Q: The target is a MerR family transcriptional regulator from Bacillaceae.

Target sequence: MVYKIGELAKEVGVSKRTIDYYTNLGLLEPQRSESGHRFYNEASLETLKFIEQCKSIHLPLQEIKEILNKKKTAMVESQSIAPLTEEVTVHMNQLQNDLSQLKFLLENLTLEQKQNIIRQLTSQSSELIQTLQSFIL

Starting minibinder sequence: MTPKERARELISEALRLIKEVEGAGDDVELRRELIRVEAEAIEATKARLAEPDVSRPVAAILRIIIVLLEILRSGTIVEVIEIERRQRRRRQ

Here is the predicted structure of the unmutated complex.
Amino acid sequence: MVYKIGELAKEVGVSKRTIDYYTNLGLLEPQRSESGHRFYNEASLETLKFIEQCKSIHLPLQEIKEILNKKKTAMVESQSIAPLTEEVTVHMNQLQNDLSQLKFLLENLTLEQKQNIIRQLTSQSSELIQTLQSFIL
Amino acid sequence: MTPKERARELISEALRLIKEVEGAGDDVELRRELIRVEAEAIEATKARLAEPDVSRPVAAILRIIIVLLEILRSGTIVEVIEIERRQRRRRQ
């Protein structure tokens, strides 16, 4: 299914100027017909919807661009979620190291100081465990 | 019971006891039970982590859970120490 710029604009509820703006930024990639006319495919429609959703929650355009670039890279490399899973794993390992360092540093504190820091972390730790438990099923 | 099932049950039990302790004032015996369950949850989670079918992302999650449980257990132990100190002072 293909869309001229006016049809795409109407479908999503944005101006043609907005679509041109995103195209010029490299966020949308138009195709060319046999006669050389520009058109947009279903992938462009989905991308435009995604951009508008992100804007509705006040994400800066640079962050939206970074997300879209990561999606393109994942699709090209593997057509899988493996790169995203790897990135999340790196962040989890970093968090584990930070928590282990914090635990080591707590050993040098007074009982009262240790208790205050642990009290600050208890609620967050319990909630995080509950969330993480859902991944191990 | 598999290591995965045991870890899940002990983690859930620890989380329930943590909530119960928050409403229990200075109940030392409830906190001692929580300390034991936290230790069992830690060991069960380590046993799950050691299994050969655990993927890298799941291993990362399990390591985070282990450290968080260790922090929580340390906190429960500190609470028991402080409650017993206060009770000893009042008897003097």
């Amino acid at each position: 299914m293909v869309y001229k710029i006016g049809e795409l604009a109407k479908e999503v509820g944005v101006s043609k100027r907005t679509i041109d703006y995103y195209t010029n930024l490299g966020l949308l990639e138009p195709q060319r017909s046999e006669s050389g006319h520009r058109f947009y495919n279903e992938a462009s429609l989905e991308t435009l919807k995604f951009i508008e959703q992100c804007k509705s929650i006040h994400l800066p355009l640079q962050e939206i661009k970074e997300i879209l670039n990561k999606k393109k890279t994942a699709m090209v490399e593997s057509q899988s979620i493996a790169p995203l899973t790897e990135e999340v794993t790196v962040h989890m390992n970093q968090l584990q190291n930070d928590l282990s360092q914090l635990k080591f540093l707590l050993e040098n504190l007074t009982l009262e100081q240790k208790q205050n820091i642990i009290r600050q972390l208890t609620s967050q730790s319990s909630e995080l465990i509950q969330t993480l438990q859902s991944f191990i099923l | 019971m598999t290591p995965k099932e045991r870890a899940r049950e002990l983690i859930s039990e620890a989380l329930r006891l943590i909530k119960e302790v928050e409403g229990a004032g200075d109940d030392v015996e409830l906190r001692r039970e929580l300390i034991r369950v936290e230790a069992e949850a830690i060991e069960a989670t380590k046993a799950r982590l050691a299994e050969p079918d655990v993927s890298r992302p799941v291993a990362a999650i399990l390591r985070i859970i282990i450290v968080l449980l260790e922090i929580l257990r340390s906190g429960t132990i500190v609470e028991v120490i402080e409650i017993e100190r206060r009770q000893r002072r009042r008897r003097q």

A: All structures and binding outcomes here are computed predictions, not experimental measurements.

Q: The first trial is L15E, in the binder's helix 1, where leucine rests against the target's S126, I129 and Q130. What happens?

A: It ranks lower, so the starting design remains the baseline. No reliable pose emerges; a charge probably suits the surface around target I129 less well than leucine does.

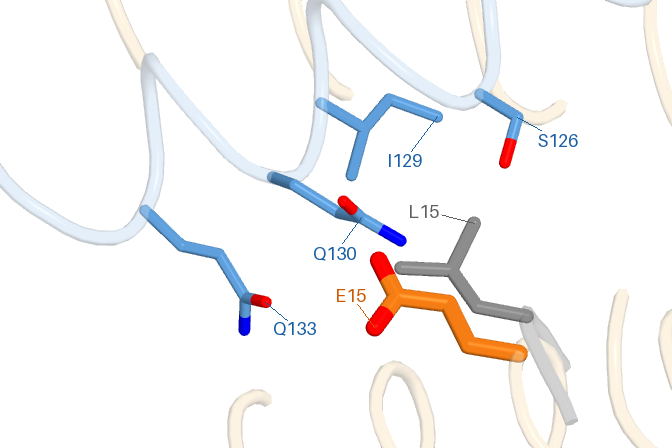
L15E beside target S126, I129, Q130 and Q133, with the old side chain gray, the new one orange and target residues blue. Only one of the repeated predictions is pictured each time, with dashes for its possible hydrogen bonds; some don't hold up in repeat predictions, and the text doesn't count them.

Q: In helix 3, binder A60 touches target M92. What does A60S do?

A: The ranking is essentially unchanged, and alanine stays. Serine only grazes target N93 and Q96, while binder I61 picks up M92. The hydroxyl seems to find no useful partner.

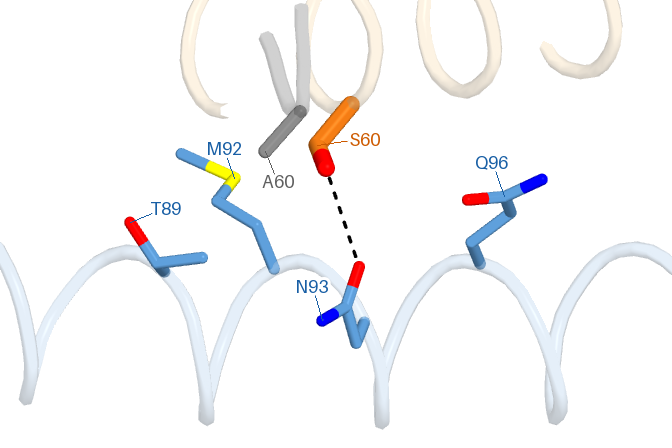
A60S with target T89, M92, N93 and Q96.

Q: One turn along, binder I64 sits against target M92, L95, Q96 and L132. How does I64L fare?

A: It ranks higher and becomes the baseline. Leucine meets the same residues, and binder I61 gains target M92. Moving the side chain's branch away from the backbone may improve the fit to this largely nonpolar patch, and leucine also favors helices.

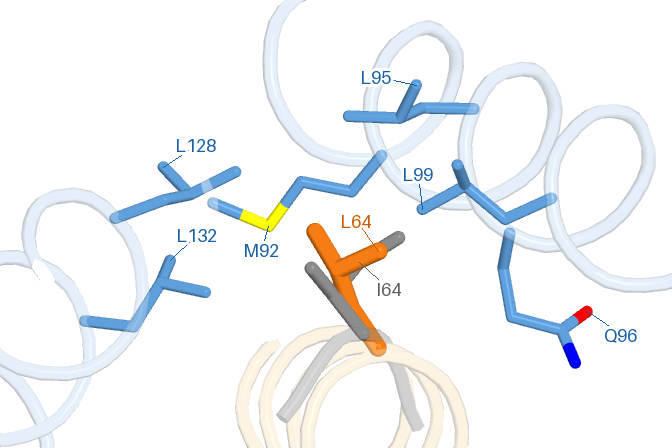
I64L among target M92, L95, Q96 and L132.

Q: What about A60W with V78Y? Binder A60 now skims target T89, M92 and N93, while V78, farther along helix 3, touches target L111 and Q115.

A: The pair is a predicted loss and is dropped. Tryptophan contacts target M92 and Q96 and hydrogen-bonds to N93, and tyrosine adds target I118. However, binder I61, R63 and L64 lose their links to M92, N93 and Q96, respectively. The added bulk may displace useful neighbors.

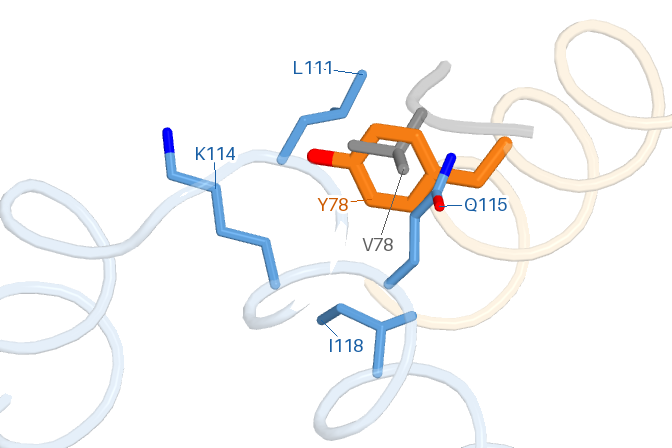
V78Y with target L111, K114, Q115 and I118.

Q: Binder R56 forms a salt bridge with target E86, and binder I61 touches target M92, L132 and I136. What comes of R56Y with I61F?

A: They are expected to hurt, so the baseline holds. Tyrosine trades the salt bridge for contact with target T89 and a hydrogen bond to N93. Phenylalanine reaches target F135 but leaves L132. Either exchange could be responsible.

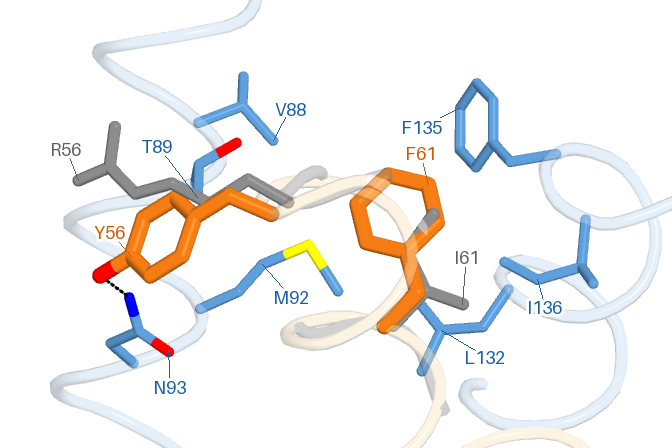
R56Y and I61F with target T89, M92, N93, L132, F135 and I136.

Q: Next come I61E, L62K and L68H. Besides those I61 contacts, binder L62 touches target I136, and binder L68 lies against target L99, S125, L128 and I129.

A: This variant ranks far lower and is discarded. It cannot be placed on the target with confidence. Putting charged or polar groups along the helix's hydrophobic face probably makes that face costly to bury.

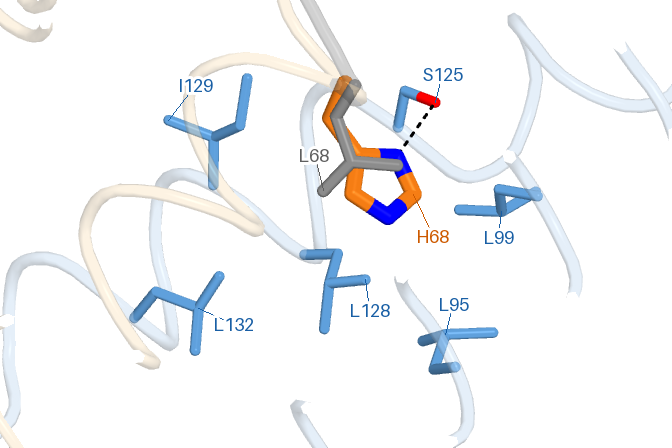
L68H with target L99, S125, L128 and I129.

Q: How about L64Y with E82I? Binder L64 meets target M92, L95, Q96 and L132, and E82, late in helix 3, touches target Q115.

A: Together they rank lower, and neither is kept. Tyrosine adds target L128, and both the isoleucine and binder R85 reach target L111, but binder L68 loses target L99. The ring may crowd the middle of the interface.

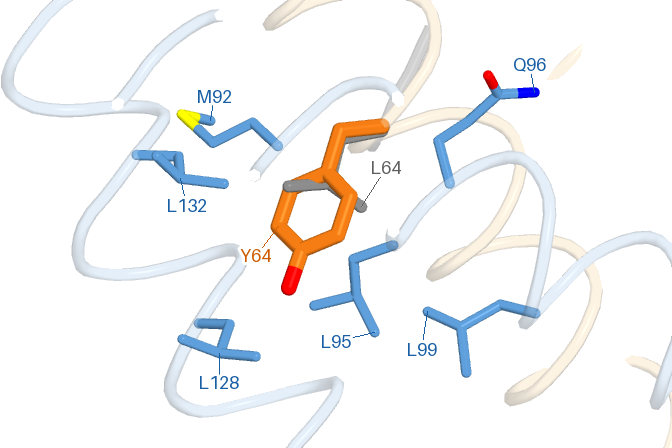
L64Y near target M92, L95, L128 and L132, with the old binder laid onto the new pose.

Q: And L64Y with V67N, where the binder's valine touches target Q96, L99 and S100?

A: That is a large predicted loss, leaving the baseline as it is. There is no dependable pose to inspect. Asparagine may remove nonpolar cover from target L99, compounding a poor fit at binder position 64.

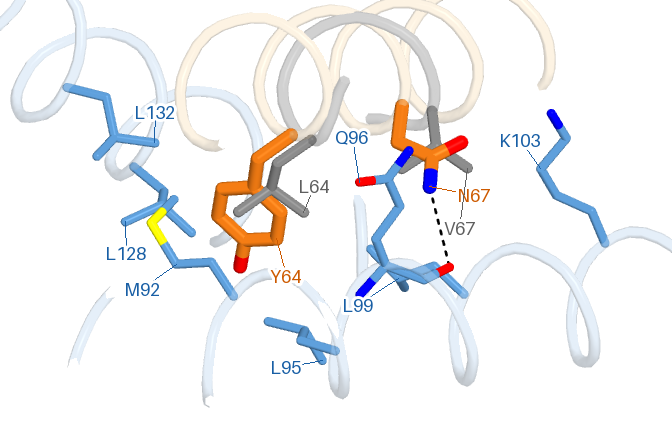
L64Y and V67N with target M92, Q96, L99 and L132.

Q: The next trial combines K4Y, V67L and L68G. In helix 1, binder K4 touches target L137, while binder V67 and L68 share target L99.

A: It ranks lower and is set aside. Tyrosine lies against target I136 and L137 and hydrogen-bonds to their backbone. But the new L67 retains only target Q96, and glycine scarcely reaches target S125 and I129. Losing central packing, with a helix-weakening glycine, plausibly outweighs the additions at the edge.

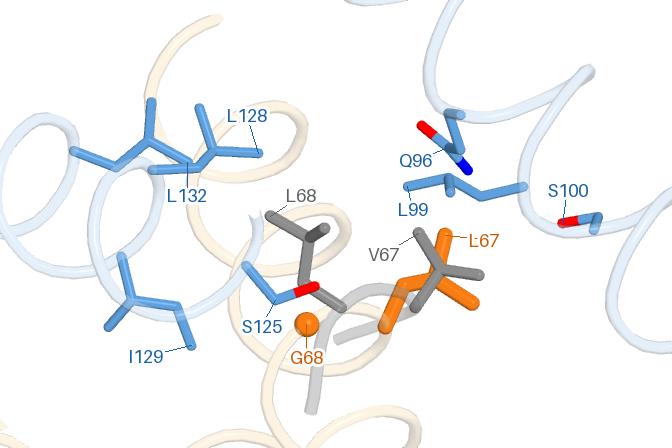
V67L and L68G with target Q96, L99, S125, L128 and I129.

Q: Binder L72, in helix 3, rests on target T122 and S125. What does L72F do alone?

A: It is expected to hurt, so leucine stays. The ring keeps only T122. Binder V78 gains target K114, but binder L15 loses target S126 and binder E82 loses target Q115, suggesting that the binder shifts to accommodate the ring.

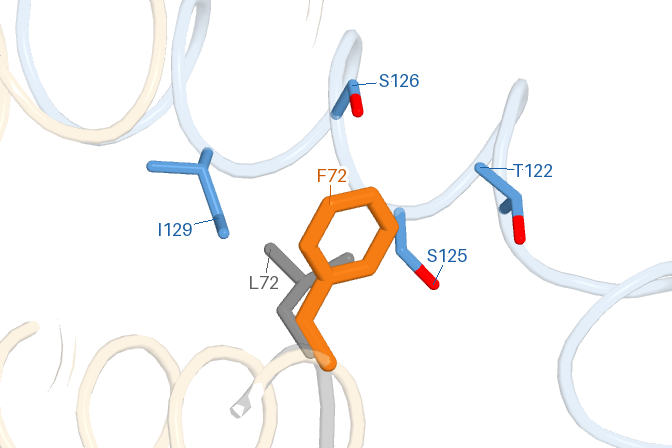
L72F with target T122, S125, S126 and I129.

Q: Early in helix 3, binder P57 touches target T85. What about P57F?

A: It brings a predicted gain and joins the baseline. Phenylalanine keeps T85 and extends to target V88 and M92, apparently covering nonpolar surface that proline cannot reach. Elsewhere, binder A60, I71 and R85 gain target M92, L121 and L111, respectively, though binder V78 loses target Q115.

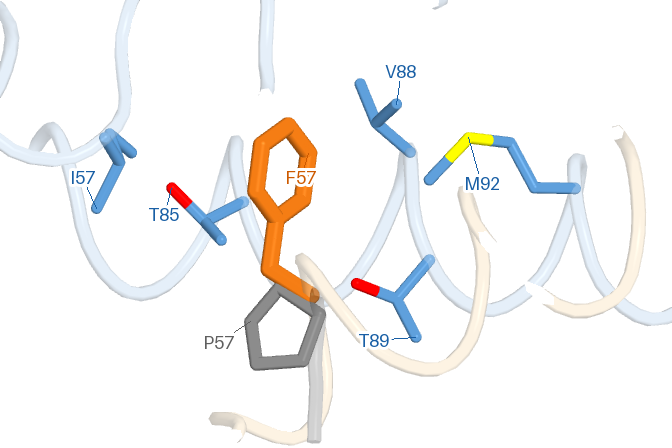
P57F with target T85, V88, T89 and M92.

Q: What of I11W, L64F and R85K? Binder I11, in helix 1, touches target Q133, binder L64 occupies its central patch, and binder R85 meets target L111.

A: The combination ranks far lower and is not retained. Tryptophan adds target I136, phenylalanine exchanges target Q96 for L128, and lysine finds no lasting partner. Binder R8 and S12 lose hydrogen bonds to Q133, and binder L15 loses target I129. One or both rings may push helix 1 out of position.

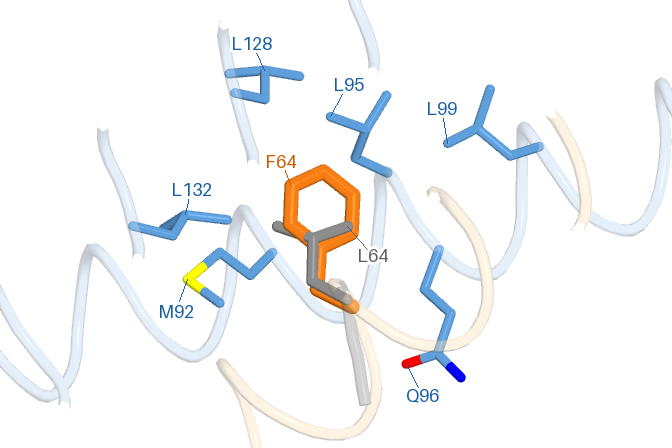
L64F near target M92, L95, L128 and L132, with the old binder superimposed on the new pose.

Q: Now S12T, V67E and I71Q. Binder S12 hydrogen-bonds to target Q133. Binder V67 contacts target Q96, L99, S100 and K103, and binder I71 contacts target L99, K103 and L121.

A: The result is a predicted loss, and the baseline stands. Threonine preserves the hydrogen bond. Glutamate bonds to S100 and forms a salt bridge with K103, while glutamine bonds to the L99 backbone but leaves K103 and L121. These polar links may not repay the cost of shedding water beside the target's leucine.

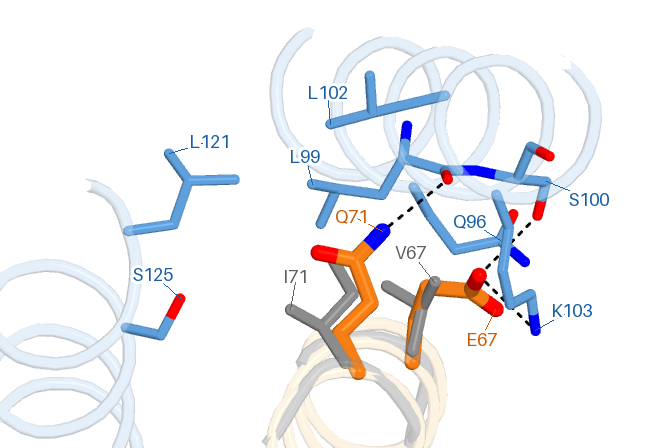
V67E and I71Q with target L99, S100, K103 and L121.

Q: In helix 3, binder S74 only brushes target I118, and binder E82 now just grazes target L111 and Q115. How do S74E and E82L fare?

A: They rank far higher, and both enter the baseline. E74 forms a salt bridge with target K114 and lies against I118, while L82 covers target L111, E112 and Q115. Binder I71 also gains I118, and binder V78 and E79 engage Q115. Matching charge and nonpolar surface probably secures this end, though the two contributions cannot be separated.

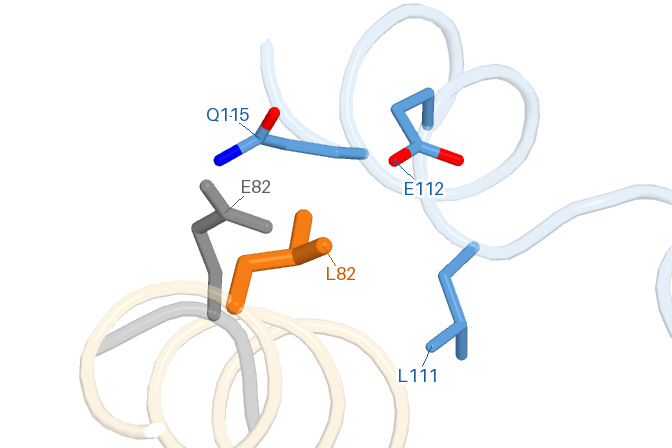
E82L with target L111, E112 and Q115.

Q: What happens with V78M and L82V? Binder V78 touches target L111, K114 and Q115, next to the patch under binder L82.

A: They rank lower, so V78 and L82 remain. Methionine adds target I118, but binder I71 and E74 lose it, and the new valine hardly reaches L111 or Q115. Methionine may compete with its neighbors, or valine may be too short.

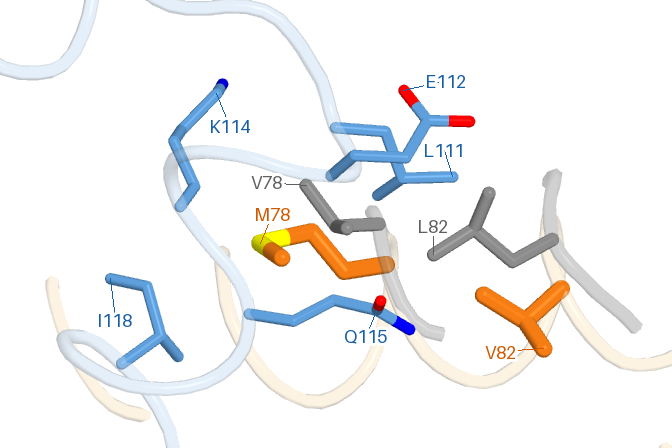
V78M and L82V with target L111, E112, K114, Q115 and I118.

Q: And R56S, L64F and L72F? Here binder R56 only skims target T89, binder L64 holds the patch around target M92, and binder L72 touches target T122 and S125.

A: The set is expected to hurt and is dropped. Serine still skims T89, F64 adds target L99 and L128, and F72 adds target I129. Yet binder F57 and A60 lose M92, and binder I65 loses target L132. The rings seem to gain contacts at their neighbors' expense.

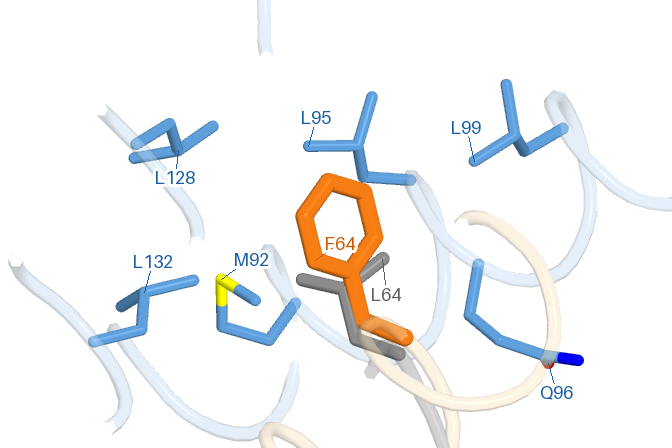
L64F with target M92, L95, Q96, L99, L128 and L132.

Q: What about V58D, I61A and E79D, all in helix 3? Binder V58 touches target I136, and binder I61 meets target M92, L132 and I136. Binder E79 rests on and hydrogen-bonds to target Q115, and forms a salt bridge with target R119.

A: This is a predicted gain, and all three are kept. D58 still touches I136, A61 retains M92 and I136 but loses L132, and D79 preserves both polar links. Binder A7 gains target L137, while binder R8 loses its backbone hydrogen bond to target Q133. The contacts do not clearly explain the gain.

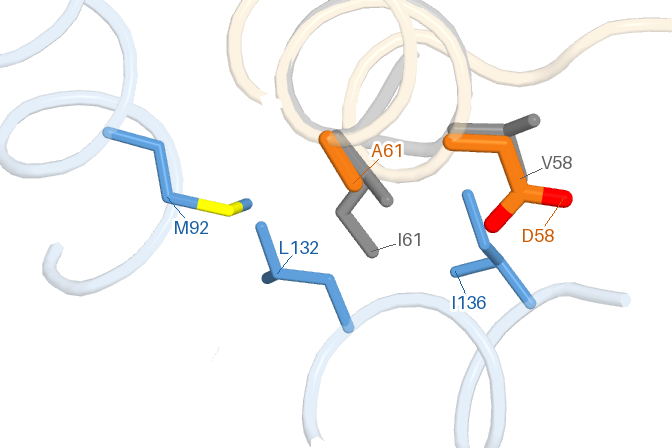
V58D and I61A with target M92, L132 and I136.

Q: Which design ranks highest overall?

A: The one carrying P57F, V58D, I61A, I64L, S74E, E79D and E82L. It ranks far higher than the start, and its interface is predicted with confidence.

Its sequence is: MTPKERARELISEALRLIKEVEGAGDDVELRRELIRVEAEAIEATKARLAEPDVSRFDAAALRLIIVLLEILREGTIVDVILIERRQRRRRQ

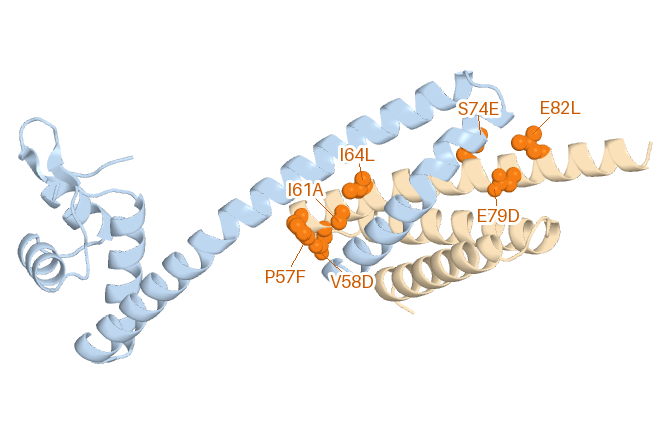
The whole final complex, with the target pale blue, the binder pale orange and side chains that differ from the start as orange spheres.

Q: What does this target want from a binder?

A: The predictions favor an aliphatic face along helix 3, with binder L64, V67, L68, I71 and L72 covering the surface around target M92, L95, L99, S125, L128, I129 and L132. Leucine is preferred to isoleucine at 64, while alanine can serve at 61. Helix 1 contributes L15 against target I129 and a hydrogen bond from S12 to target Q133.

At one end, the predictions favor phenylalanine at binder position 57, over target V88 and M92. At the other, they favor glutamate at 74, facing target K114, together with leucine at 82, against target L111. An acidic side chain at 79 pairs with target R119.

They disfavor glutamate at binder position 15 and phenylalanine at 72. Aromatic rings at 64, polar replacements at 67, 68 or 71, and glycine at 68 also look best avoided, although that evidence comes only from combined substitutions. Extra bulk is generally not expected to help when it costs neighboring residues their contacts.